The target is a bacterial DUF2007 domain-containing protein: MPLAMVREYSTRIDADVARLALEAEGIPAVLFDAGVSSLGLGPIASARLMVDESDVDRAKKILDGATA

The starting design is an 81-residue minibinder: SLESLKALARLLIRLAKNPKRSTSPSIRKRAVSLLRSFDIPRFKPDLERIASAVKGTKSAKEGRAVLKQNLDVFRRIVAAN

Modelled complex:
Amino acid sequence: MPLAMVREYSTRIDADVARLALEAEGIPAVLFDAGVSSLGLGPIASARLMVDESDVDRAKKILDGATA
Amino acid sequence: SLESLKALARLLIRLAKNPKRSTSPSIRKRAVSLLRSFDIPRFKPDLERIASAVKGTKSAKEGRAVLKQNLDVFRRIVAAN
Repeated sequence: MPLAMVREYSTRIDADVARLALEAEGIPAVLFDAGVSSLGLGPIASARLMVDESDVDRAKKILDGATA
Repeated sequence: SLESLKALARLLIRLAKNPKRSTSPSIRKRAVSLLRSFDIPRFKPDLERIASAVKGTKSAKEGRAVLKQNLDVFRRIVAAN
């Protein structure tokens, strides 16, 4: 099953919290390294939150609703 | 950071209040890891106590009960400056 990105996070901890939120709703999620450059300076993002492509829309809705 | 801890606290409040999603073994394991990852002195004793309590649970029902018992702590974190 192809994976798709739901969001990028500037810190690993924020990504882990979001991953937990999705897992709590029954959506398996994994973290890929993001923003890692050749110098180890990834100022834009440090983690990509990835889910099955079929779950992307639901995952985005969960995370958008959870920001409140 | 404090903002990251607030995000975790908000999630744990939602888990405590929403019985539709059980706290599975993998969810409880992640919650313990996250609670132990913050080194914010004013909350560290509470976070360690809660992490240990969650780790000791044997069911989703027990896990949710621990979170409910600690809602005051999570709310204090969310309100912190």

The site is a helical stretch of the target from Ile13 to Glu25. Target Ile13, Val17, Leu20, Ala21 and Ala24 form a nonpolar strip, bordered by Asp14, Asp16, Arg19, Glu23 and Glu25. The binder covers it with helices 1 and 2 and their adjoining loops, and also reaches target Ala66 near the end of the chain. All structures and binding outcomes here are computed, not measured. Each step makes one or more swaps in the reference, meaning the best design so far, and is judged against it.

The first step pairs L8K with L15A, and computed binding falls sharply. Both positions are on binder helix 1, where Leu8 rests against target Val17 and Leu15 just grazes target Ala24. The variant cannot be placed on the target with confidence, so there are no new contacts to read. A lysine charge on the nonpolar strip is a plausible cause, though the smaller side chain at 15 may also matter.

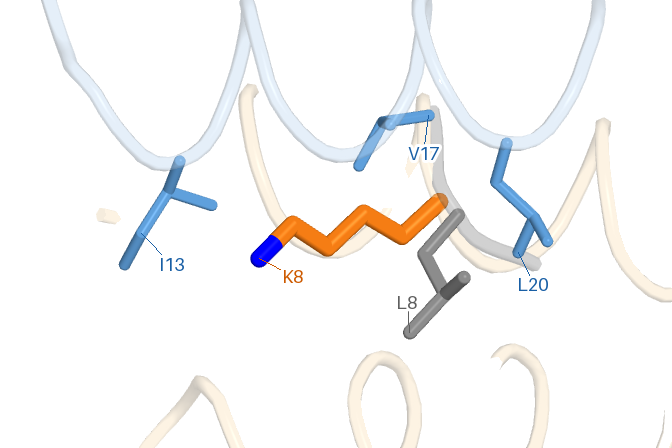
L8K laid onto the earlier design's pose, with the old side chain in gray, the new one in orange, and target Ile13, Val17 and Leu20 in blue. In every panel, a dashed line is a polar contact in that particular model; the text goes by what most predictions agree on, which may be fewer bonds.

With R21L and A31I, the design is predicted to bind better. In the binder loop, Leu21 lies against target Glu25 as the arginine did, and on helix 2, Ile31 only brushes target Leu20, like the alanine before it. The visible gain is next door, where binder Ser22 now meets target Ala24 and forms a backbone-to-backbone hydrogen bond with it. The loop may be settling more closely, but neither swap can be credited alone. Both go into the reference.

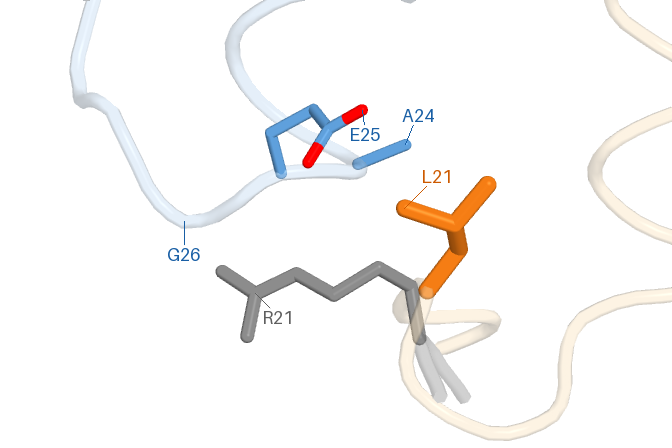
R21L beside target Ala24, Glu25 and Gly26.

Next come S4N and I31N, and predicted binding is far worse. In the reference, binder Ser4 on helix 1 hydrogen-bonds to target Asp14, and binder Ile31 sits at the edge of target Leu20. No reliable pose emerges for the variant. Asparagine might fit the serine's hydrogen bond poorly, or put a polar amide in greasy surroundings at 31, and this step cannot separate the two.

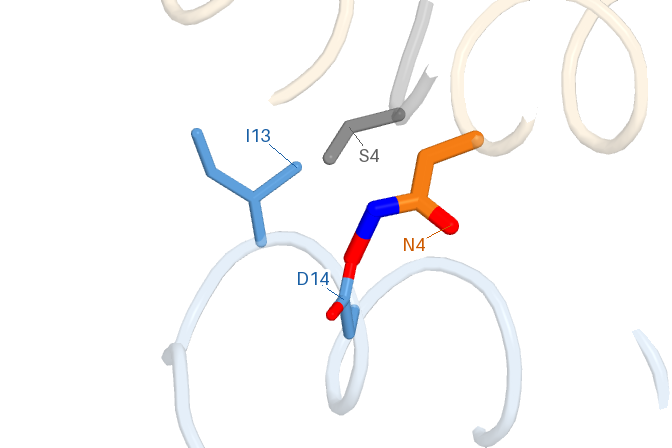
S4N with target Ile13 and Asp14.

R75D leaves computed binding about where it was. The position is on binder helix 4, and neither arginine nor aspartate keeps any steady contact with the target, which probably explains why even a charge reversal matters so little. The reference keeps Arg75.

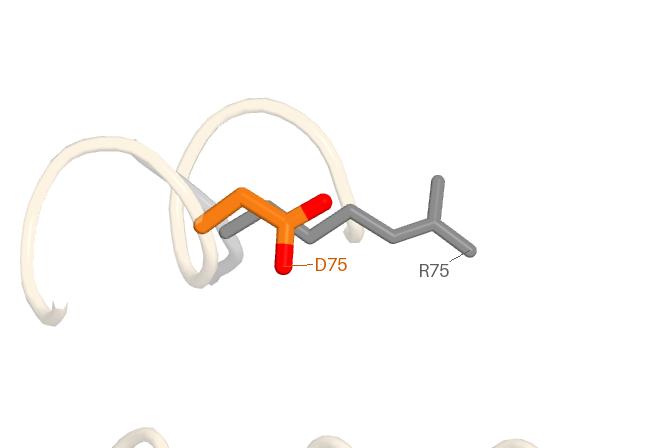
R75D, with no target residue close enough to be drawn.

L21H sends computed binding down. Binder His21 still lies against target Glu25 and even adds a hydrogen bond to it, but binder Ser22 loses both its backbone hydrogen bond and its packing with target Ala24. The likely reading is that a new side-chain hydrogen bond does not pay for unseating the loop. Leu21 stays.

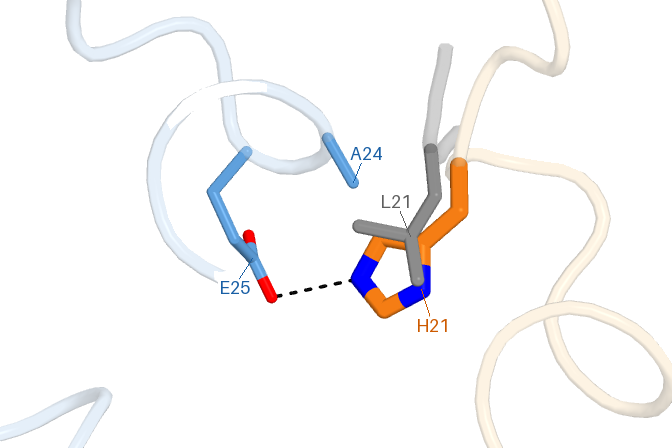
L21H next to target Ala24 and Glu25.

After I27V on helix 2, the binder is predicted to bind better. Valine is one carbon smaller than isoleucine and touches the same target residues, Leu20 and Glu23. The gains appear around it: binder Leu15 now packs against target Ala24, while binder Arg30 adds a salt bridge to target Asp16 and closer contact with Glu23. Trimming the side chain may let both binder helices sit more snugly. This variant becomes the reference.

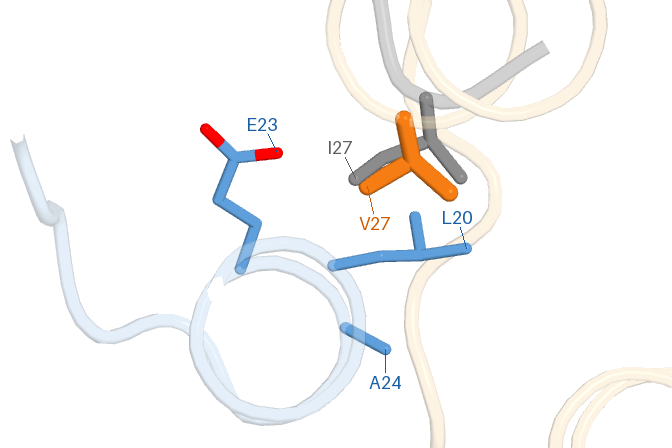
I27V among target Leu20, Glu23 and Ala24.

S22K together with S26T makes no appreciable difference to predicted binding. Binder Lys22 retains the backbone hydrogen bond to target Ala24, although its packing shifts to target Gly26. On helix 2, Thr26 skims target Glu23 as lightly as serine did. A bond between backbones can survive a change of side chain, which may account for the tolerance. Neither swap is kept.

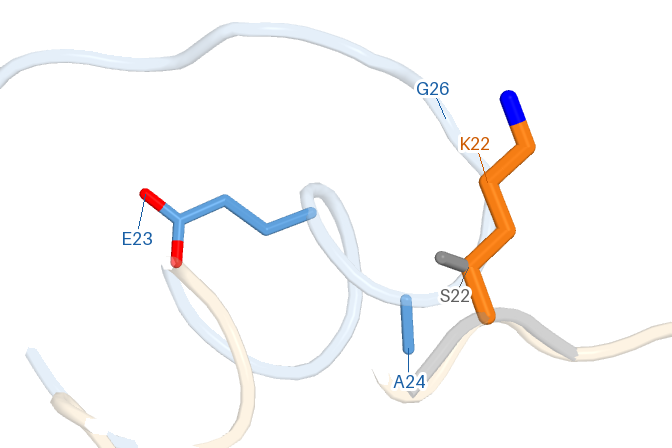
S22K with target Glu23, Ala24 and Gly26.

Combining L21F and S26M drives computed binding a long way down. The contacts change little: binder Phe21 lies against target Ala24 and Glu25, as Leu21 does in the reference, and binder Met26 remains on the fringe of target Glu23. Binder Ser22 does lose its packing against target Ala24. The bulky ring might disturb the loop, but the contacts do not explain so large a drop or assign it to either swap.

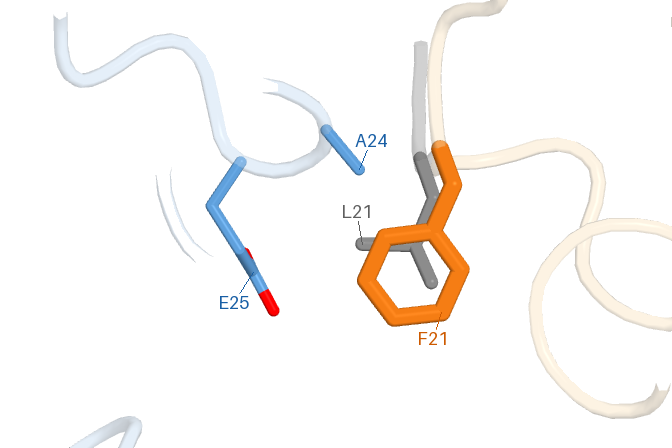
L21F alongside target Ala24 and Glu25.

L34R, on its own, is predicted to bind far worse. In the reference, Leu34 reaches from binder helix 2 to target Asp16, Val17 and Leu20, in the middle of the site. With arginine there, the complex has no dependable pose. Although target Asp16 could in principle offer a salt bridge, a long charged side chain probably cannot replace leucine against the valine and leucine beside it.

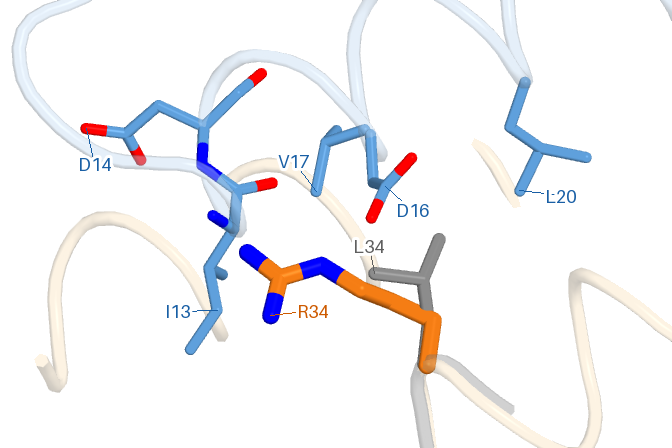
L34R laid onto the earlier design's pose, with target Ile13, Asp14, Asp16, Val17 and Leu20.

L15I and S26R come together, and computed binding goes up. Binder Ile15 keeps the contact with target Ala24 and extends to Leu20, while binder Arg26 lies against target Glu23, which serine hardly reached. In exchange, binder Val27 loses contact with target Leu20, and binder Arg30 stops packing against target Glu23 while keeping its salt bridge. Better coverage of the strip and a positive charge near the acidic border could each contribute. Both swaps are carried forward.

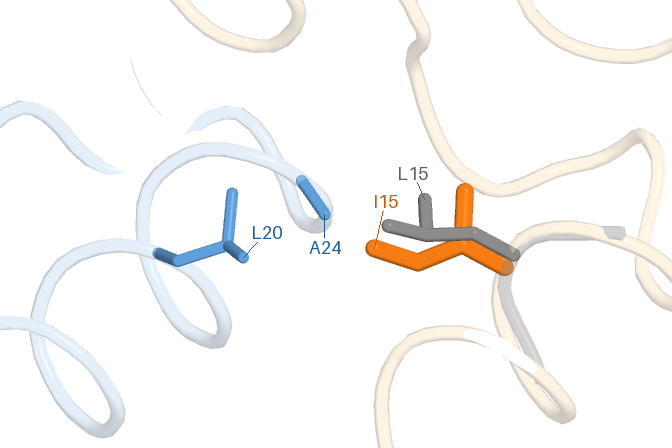
L15I facing target Leu20 and Ala24.

The pair L21K and R30D lowers predicted binding steeply. Each new side chain finds a salt bridge, binder Lys21 with target Glu25 and binder Asp30 with target Arg19. However, binder Arg30 had bridged to both Asp16 and Glu23 of the target and lain across Arg19 and Leu20, and all of that goes. The loop also loses its packing at binder positions 21 and 22, and binder Arg26 ends up near the like charge of target Arg19. Binder Val27 regains target Leu20, but the new contacts seem a poor trade for the old.

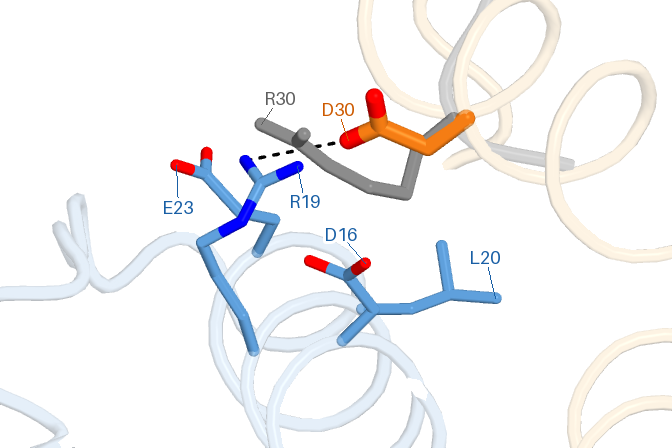
R30D with target Asp16, Arg19, Leu20 and Glu23.

With L12Y and R30V, the design is predicted to bind much worse. On helix 1, Leu12 only grazed target Leu20, and tyrosine makes no lasting contact. Binder Val30 still touches target Leu20 but cannot form salt bridges. Binder Arg26 picks up the bridge to target Glu23, at the price of approaching target Arg19, and the binder loop loses the Leu21 contact with target Glu25 and the hold of Ser22 on target Ala24. Both steps that remove Arg30 fare badly, which suggests it matters, though neither isolates it.

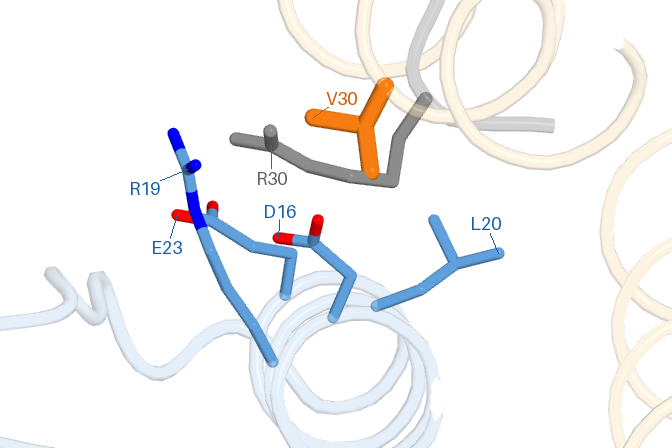
R30V amid target Asp16, Arg19, Leu20 and Glu23.

Computed binding is essentially unchanged by A79N. Like position 75, this one lies on binder helix 4, and neither the old nor the new side chain engages the target in any steady way. The reference retains alanine.

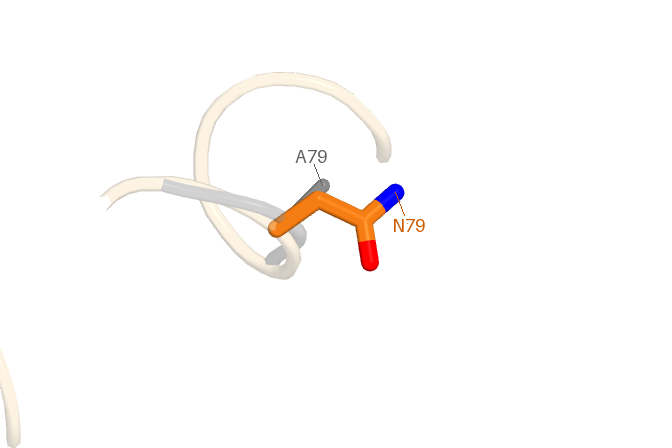
A79N, with no target residue near enough to show.

L8Y makes predicted binding worse. In the current reference, binder Leu8 only lightly touches target Val17 and Leu20, whereas tyrosine packs against both, so the contacts alone do not explain the loss. The ring may be too bulky, or its hydroxyl poorly suited to the nonpolar strip. A preference for a modest nonpolar side chain would also fit the earlier variant carrying lysine here. Leu8 remains.

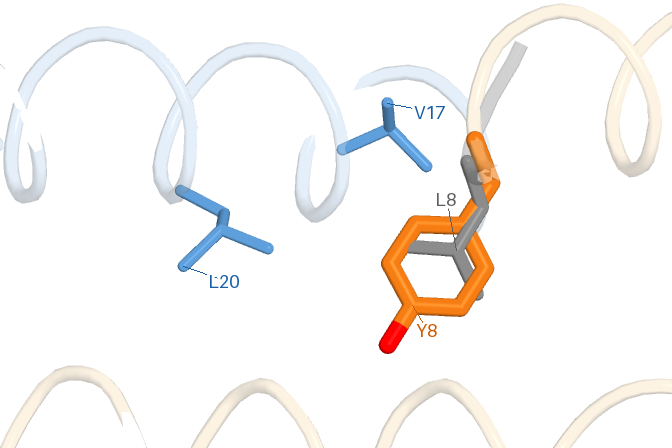
L8Y beside target Val17 and Leu20.

With R14K, computed binding holds roughly level. Arg14 on binder helix 1 rests against target Thr67, while lysine makes only a glancing contact with target Ala66. That packing at the target's tail seems dispensable, at least when a long, positive side chain remains. The swap is not adopted.

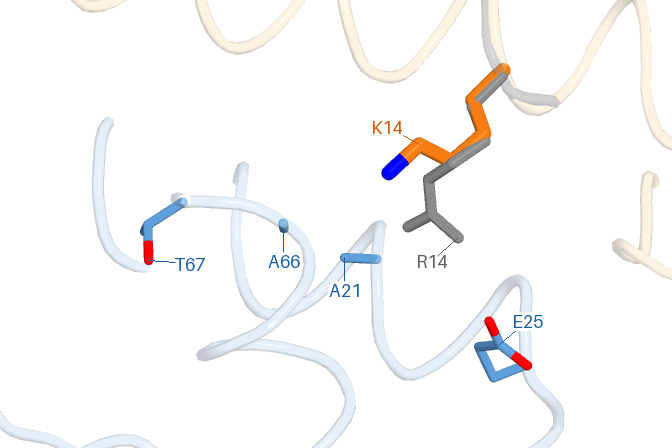
R14K with target Ala21, Glu25, Ala66 and Thr67.

S4H and R14V together bring a large fall in computed binding. Binder His4 preserves the hydrogen bond to target Asp14 and adds packing against target Thr11, Ile13 and Asp14, while binder Val14 loses steady contact altogether. Since lysine gave up target Thr67 at little cost, that contact alone is an unlikely explanation. Histidine may crowd its end of the site, or valine may cost a useful charge and suit the helix less well. Neither swap is kept.

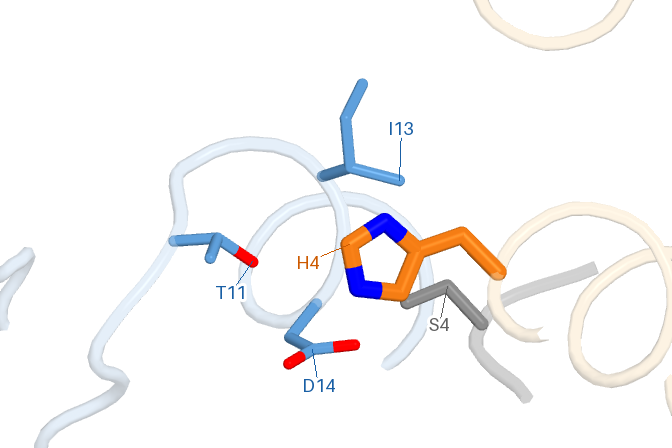
S4H near target Thr11, Ile13 and Asp14.

The best design overall carries L15I, R21L, S26R, I27V and A31I. It is predicted to bind far better than the start, and its interface is modelled with confidence.

Its sequence is: SLESLKALARLLIRIAKNPKLSTSPRVRKRIVSLLRSFDIPRFKPDLERIASAVKGTKSAKEGRAVLKQNLDVFRRIVAAN

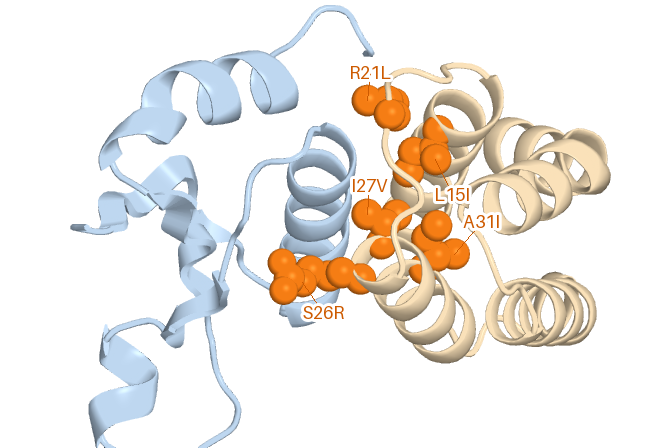
The whole final complex, with the target in pale blue, the binder in pale orange, and the side chains that differ from the start as orange spheres.

The predictions favor a binder that covers the target's nonpolar strip mainly with medium-sized aliphatic side chains. Binder Leu11, Ile15, Ile31 and Leu34 gather around target Leu20 and extend to Val17, Ala21 and Ala24, while binder Phe38 covers target Ile13. Of these, Leu34 has the most direct support, and Leu11 and Phe38 are never varied. Fit appears to count for more than bulk, since valine does better than isoleucine at binder position 27, and leucine better than tyrosine at 8.

Along the border, the favored design has binder Arg30 bridging target Asp16 and Glu23, binder Arg26 against target Glu23, and the small binder Ser4 hydrogen-bonded to target Asp14. In the binder loop, leucine at 21 accompanies a backbone hydrogen bond from position 22 to target Ala24. Binder position 14 accepts arginine or lysine, and the swaps tried on helix 4 make little difference.

The predictions argue against arginine at binder position 34 and histidine at 21. Less certainly, because those swaps come in pairs, they also argue against charged or polar residues at 8 and 31, and against giving up Arg30. An added hydrogen bond or salt bridge is no assurance of better computed binding on this target, especially when existing packing is lost along the way.